# Side-chain replacements in a minibinder against a TrmH family RNA methyltransferase

The surface covered by the binder was a largely helical face of a TrmH family RNA methyltransferase from Spirochaetota. Leucines and other nonpolar residues lay among acidic and basic side chains, with loops completing the site.

Target sequence: MEISRPENGFAADVPYLTAVLRLLAEDTGFSGASAAALSSAWEAFRLAESPVSELSRGELLRRLNGTRHILLAEIGKHPADWDFIDHGGRLDQSQRRVFPGVAVYLEDIRSPFNVGAMFRTAESFGAETLLLSPLCADPGHPRAERTAMGCIAVLPWERVPLEELPGPVFALETGGTPLADFNFPLRGTAIVGSEELGVSPGALALADQSLGRVSIPVYGAKGSLNAGVAFGIVMQAWAFSLSQRRS

Starting sequence of the 72-residue minibinder: GMTIKEAKELVKKIKNKDELKAKFKKTYKEYKSSKGKERKEAAESHLLFAKVALGNPEFKGQFDILEDFLKV

Computed backbone of the complex, before any changes:
Amino acid sequence: MEISRPENGFAADVPYLTAVLRLLAEDTGFSGASAAALSSAWEAFRLAESPVSELSRGELLRRLNGTRHILLAEIGKHPADWDFIDHGGRLDQSQRRVFPGVAVYLEDIRSPFNVGAMFRTAESFGAETLLLSPLCADPGHPRAERTAMGCIAVLPWERVPLEELPGPVFALETGGTPLADFNFPLRGTAIVGSEELGVSPGALALADQSLGRVSIPVYGAKGSLNAGVAFGIVMQAWAFSLSQRRS
Amino acid sequence: GMTIKEAKELVKKIKNKDELKAKFKKTYKEYKSSKGKERKEAAESHLLFAKVALGNPEFKGQFDILEDFLKV
């Protein structure tokens, strides 16, 4: 089990996923919203026109997990109910609101503690995907898993280079547009920089060519907020903006 | 239903393809033979097993052996 070929290792798994999604979509034992959701998941998968060799392991896992979440809702549960040992808090069981196209990029967050906390924050505010720079601490580190409170298992994530960020982008940084005046996008990527160095010059240039920078005004003697606190404030504001615009 | 922790522990104990097939076949039979809430719980457990197993490198590309029993 040493080396696996990334593209070839998933072709054998696609027939299984196809069969399972079709089986669930055709099952008359599900009714109402769940039946409609299962049918939609099957149709979206069946109508995807990408060749089998282009399906990533992450995409297969996301489709299985999305379908599983429909079943959890059907039985009156949400993902937090099945991970009781690692939960110190709870997910909103009424529904996990995922805002499509909302991504967060963690740039060089080196503390496993902070990576875990940011997973939890991003999940809590409905981020669809969390993207890590190559130098971010490992989400599999025990400290990250403990602080994430199960969110690493439910929030899709991958490591990507800066140039692969889905646009539009904005950065959390001092000297930008005050939070109250910032126009959050319907979709895009928020860039969060390291505690010590902030957002890199390359990432700032990318953001400045897109949606720019958002800043939280501070009034005390300290000139900046802790990065995790700033992230939480911005993510709440973004989620609130989206919840007001989605109908 | 089964927790993710329980599913991970169960998958770690599987040592060969026949054990993997037997576990998936069991959850599938529970799904097909159940009604109401139990059926829905069994379907969720089956997908949880699949998610955990698909994420385990030791079982990469081995789900083709499960395809045959799903045709029935």

All structures and outcomes described here were computed, and none was measured in an experiment. Each trial altered the baseline, the best design up to that point, and was compared with it. Residues belong to the binder unless assigned to the target.

## 1. K60A

K60, in a loop, rested against target G9 and F10. With alanine there, the design was predicted to bind better and became the baseline. A60 retained only the contact with target F10, so the benefit may have come from shedding a flexible, charged chain beside an aromatic ring.

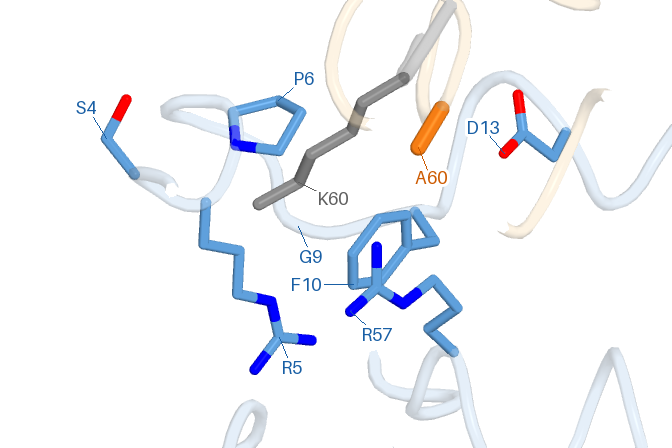
K60A near target G9 and F10, with the old side chain in gray, the new one in orange and target residues in blue. Only one of the repeated predictions is pictured each time, with dashes for its possible hydrogen bonds; the text counts only contacts that most of the models share.

## 2. P57I

The loop residue P57 had no consistent contact with the target. Predicted binding was about the same with isoleucine, and proline was kept. I57 also found no lasting partner, which probably explained the indifference.

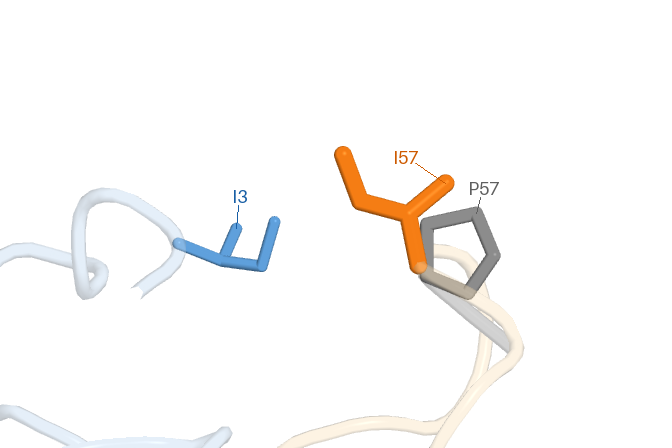
P57I, shown with target I3.

## 3. R39K and H46K

In helix 3, R39 formed a salt bridge with target D27, and H46 hydrogen-bonded to target Y16. The double lysine variant was predicted to bind far worse and was discarded. It could not be placed reliably on the target. Lysine may have reproduced neither interaction's geometry, although the two effects were not separated.

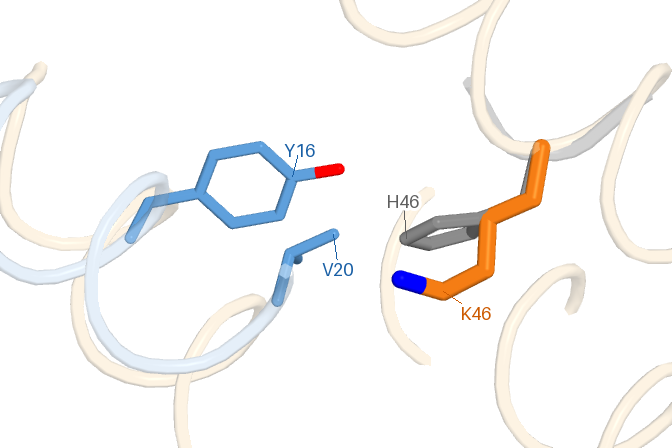
H46K overlaid on the baseline pose, beside target Y16 and V20.

## 4. A43L and F63L

A43, in helix 3, grazed target L24, F30 and L71. F63, in helix 4, lay against target D13 and Y16, its backbone hydrogen-bonding to the aspartate. Binding was predicted to be far worse, and the baseline stood. No dependable binding arrangement emerged. Crowding at position 43, loss of the ring at 63, or both could have been responsible.

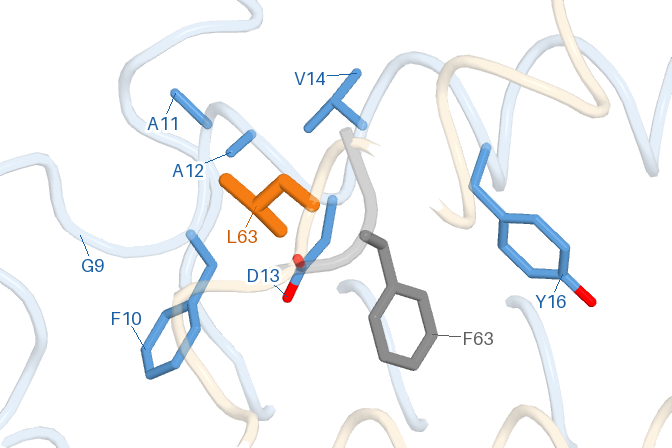
F63L overlaid on the baseline pose, near target F10, D13 and Y16.

## 5. L54W and F63M

L54, in helix 3, touched target D13, R57 and L61, while F63 met target D13 and Y16. This pair was predicted to bind far worse and was dropped. Its position on the target was uncertain. Tryptophan may have been too bulky, or methionine a poor substitute for a flat ring.

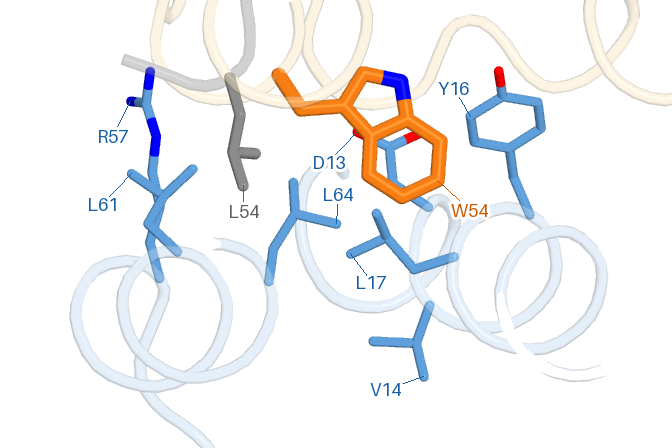
L54W among target D13, L17, R57 and L61.

## 6. R39N

This replacement changed only R39, the salt-bridge partner of target D27. The variant was predicted to bind far worse, so arginine stayed. Although no reliable complex was obtained, the shorter, neutral asparagine could not have formed that bridge, suggesting that arginine's reach and charge mattered.

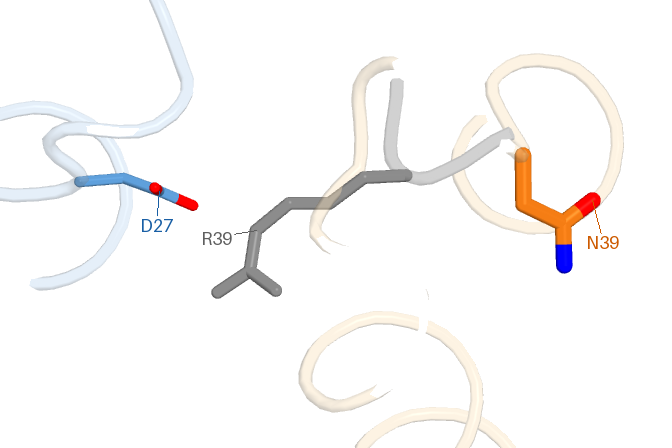
R39N overlaid on the baseline pose, with target D27.

## 7. E41V and L70I

E41, in helix 3, leaned on target I75, and L70, in the terminal loop, on target Y16 and A19. The prediction was essentially unchanged, and neither replacement was retained. Both new residues kept those partners, while the L54 backbone gained a hydrogen bond to target R57. Branched nonpolar side chains apparently sufficed at both sites.

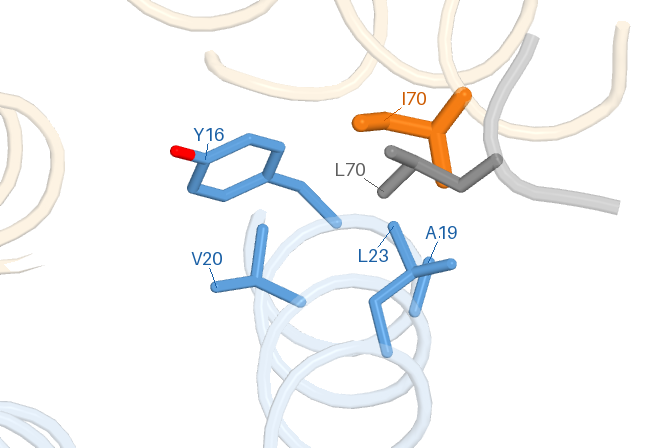
L70I beside target Y16, A19, V20 and L23.

## 8. K40E

K40, in helix 3, lay along target F30, E74 and I75 and formed a salt bridge with the glutamate. With its charge reversed, the design was predicted to bind far worse and was set aside. No trustworthy placement was found. An attraction to target E74 had most likely become a repulsion.

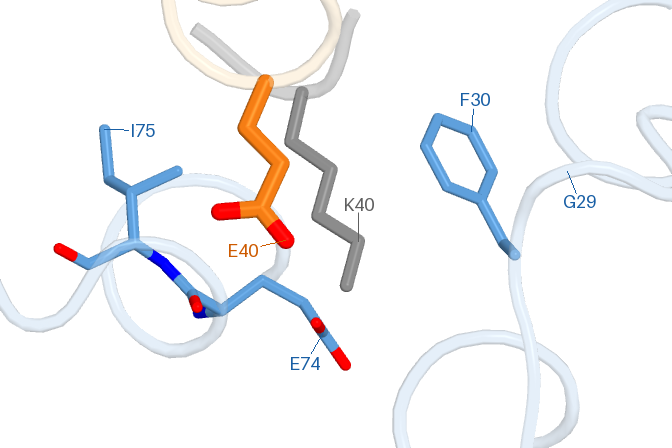
K40E overlaid on the baseline pose, near target F30, E74 and I75.

## 9. L48Y and A50S

Within helix 3, L48 contacted target R68 and A50 contacted target Y16. The variant was predicted to bind about as well as the baseline, which was kept. Y48 added target W82 as a partner, whereas S50 only brushed the surface. The binder shifted, gaining contacts with target G29 and V20 but losing others with target A12, P15 and L23, changes that may have cancelled out.

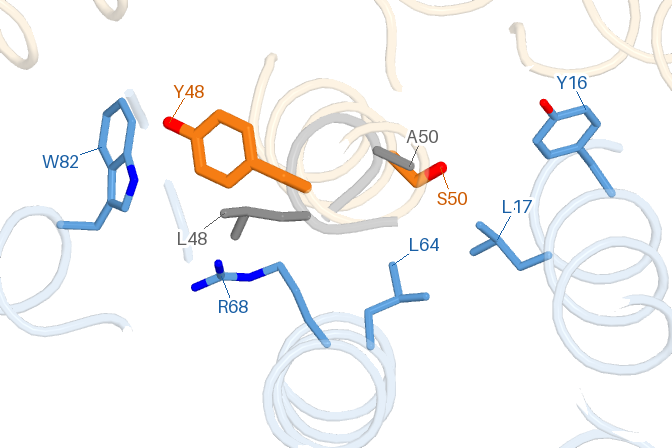
L48Y and A50S near target Y16, R68 and W82, with the old binder overlaid on the new pose.

## 10. L47N and F63K

L47, in helix 3, sat against target L24, T67 and R68, and F63 against target D13 and Y16. Far worse binding was predicted, and the pair was rejected. The complex could not be modelled with confidence. Burying polar groups in place of nonpolar ones was plausibly costly, but neither replacement could be blamed individually.

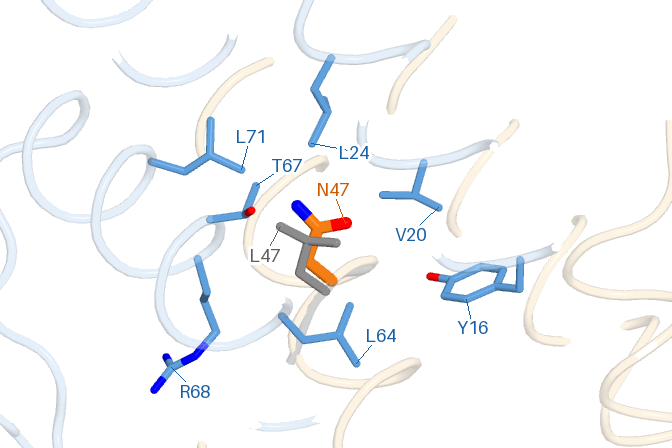
L47N overlaid on the baseline pose, among target L24, T67, R68 and L71.

## 11. K51I and G55Q

K51, in helix 3, touched target L61 and hydrogen-bonded to target N65, but lay near the like charge of target R68. One turn along, G55 scarcely reached target R57 and L61. Together the replacements were predicted to improve binding, and both entered the baseline. I51 fitted against target L64, N65 and R68, and Q55 against target L61. H46 also gained contact with target V20, and F63 with target L17. Relief of repulsion and fuller packing may both have contributed.

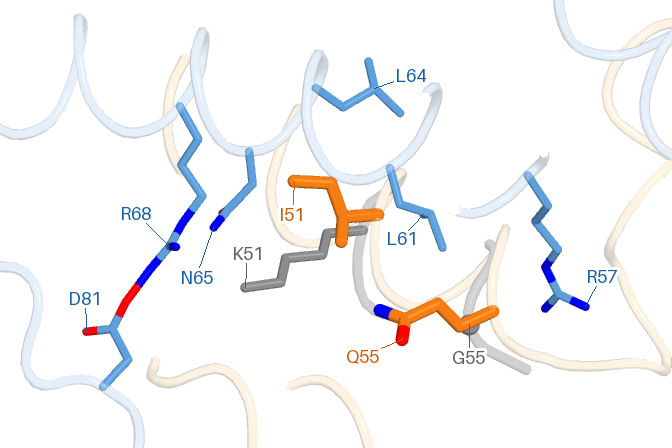
K51I and G55Q facing target L61, L64, N65 and R68.

## 12. L66R

L66, in helix 4, rested on target Y16. The arginine variant was predicted to bind worse and was not kept. R66 had no steady partner, and although some contacts formed elsewhere, those of H46, L47 and F63 with target V20, L24 and L17, respectively, disappeared. A long, charged chain seemed to unsettle this nonpolar patch.

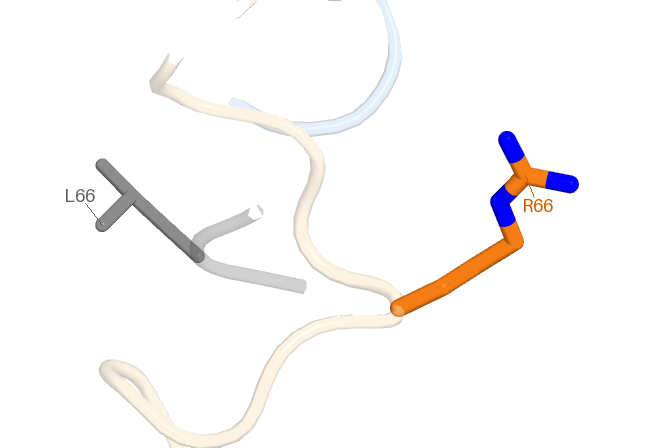
L66R, with the old binder overlaid on the new pose.

## 13. Y31F and E44W

Y31, in helix 2, touched target L24 and hydrogen-bonded to target D27. E44, in helix 3, lay against target L71 and L72 and formed a salt bridge with target R68. The variant was predicted to bind far worse, leaving the baseline in place. W44 additionally reached target I75, but both polar links were gone, as were the contacts of L47 with target L24 and I51 with target N65. Extra nonpolar surface apparently could not compensate, though each replacement's share was unknown.

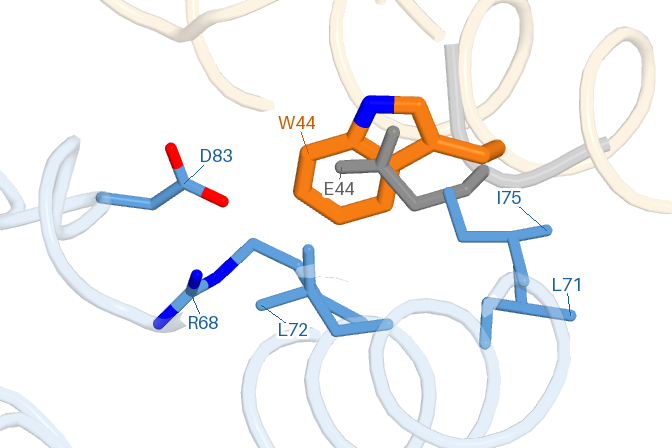
E44W against target R68, L71, L72 and I75.

## 14. K37L and F69V

K37, in helix 3, contacted target I75, while F69, in helix 4, only skimmed target Y16. This design was predicted to bind better, and both replacements were carried forward. L37 kept the same partner, and V69 settled against target Y16. Leucine may have suited the nonpolar neighbour better than lysine, or the compact valine may have fitted more closely.

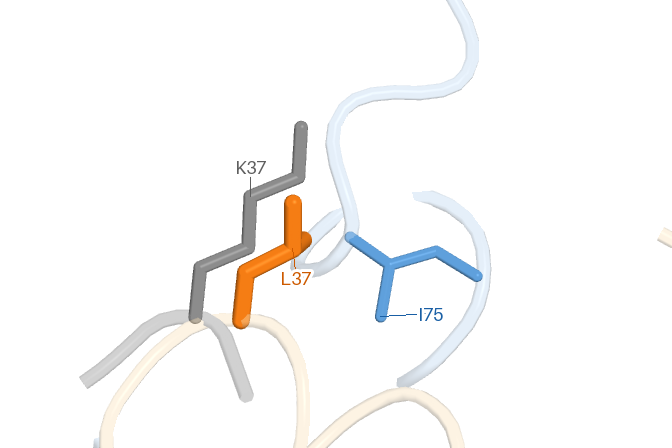
K37L beside target I75.

## 15. I51M and L66A

I51 contacted target L64, N65 and R68, and L66 contacted target Y16. Predicted binding hardly moved, so the baseline remained. M51 extended to target L61 and F84, and A66 still touched target Y16, although V69 no longer did. Either both replacements were tolerated or a gain offset a loss.

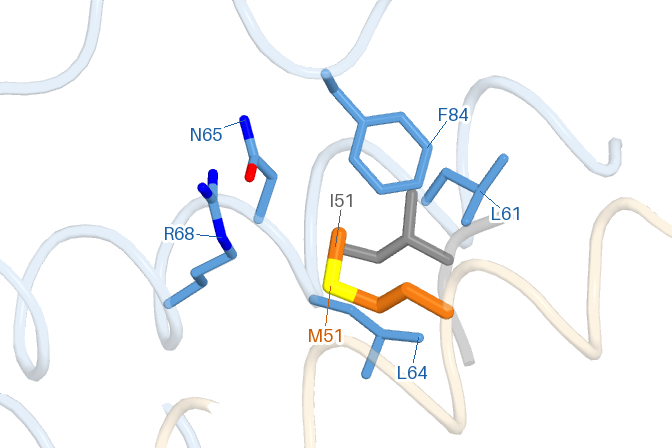
I51M among target L61, L64, N65, R68 and F84.

## The best design and the target's preferences

The best design carried K37L, K51I, G55Q, K60A and F69V. It was predicted to bind far better than the starting design, with a confidently modelled interface.

Its sequence was: GMTIKEAKELVKKIKNKDELKAKFKKTYKEYKSSKGLERKEAAESHLLFAIVALQNPEFAGQFDILEDVLKV

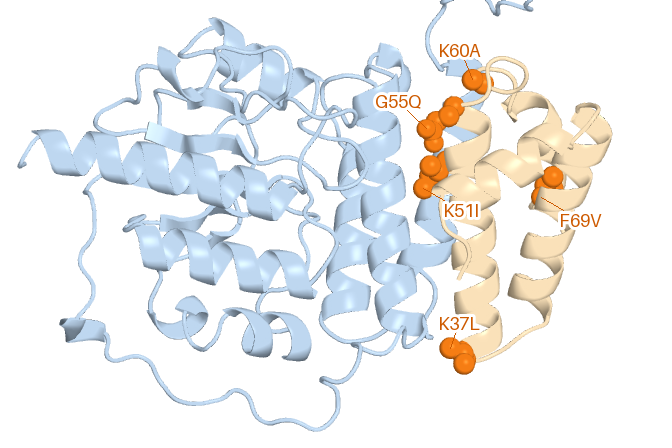
The whole final complex, with the target in pale blue, the binder in pale orange and side chains differing from the start as orange spheres.

The predictions favored complementary charges along helix 3: arginine at 39 for target D27, lysine at 40 for target E74, and glutamate at 44 for target R68. Single replacements supported the first two. Evidence for E44, for the hydrogen bonds of Y31 and H46, and for nonpolar packing by L47, L54 and F63 came only from paired replacements.

Around this core, the predictions favored alanine at 60 and, as pairs, I51 with Q55 and L37 with V69. Positions 41, 48, 50, 57 and 70 appeared to tolerate the replacements tried, while position 66 seemed best kept nonpolar. The predictions argued against breaking salt bridges, placing like charges together, and putting charged groups against the nonpolar surface around target Y16.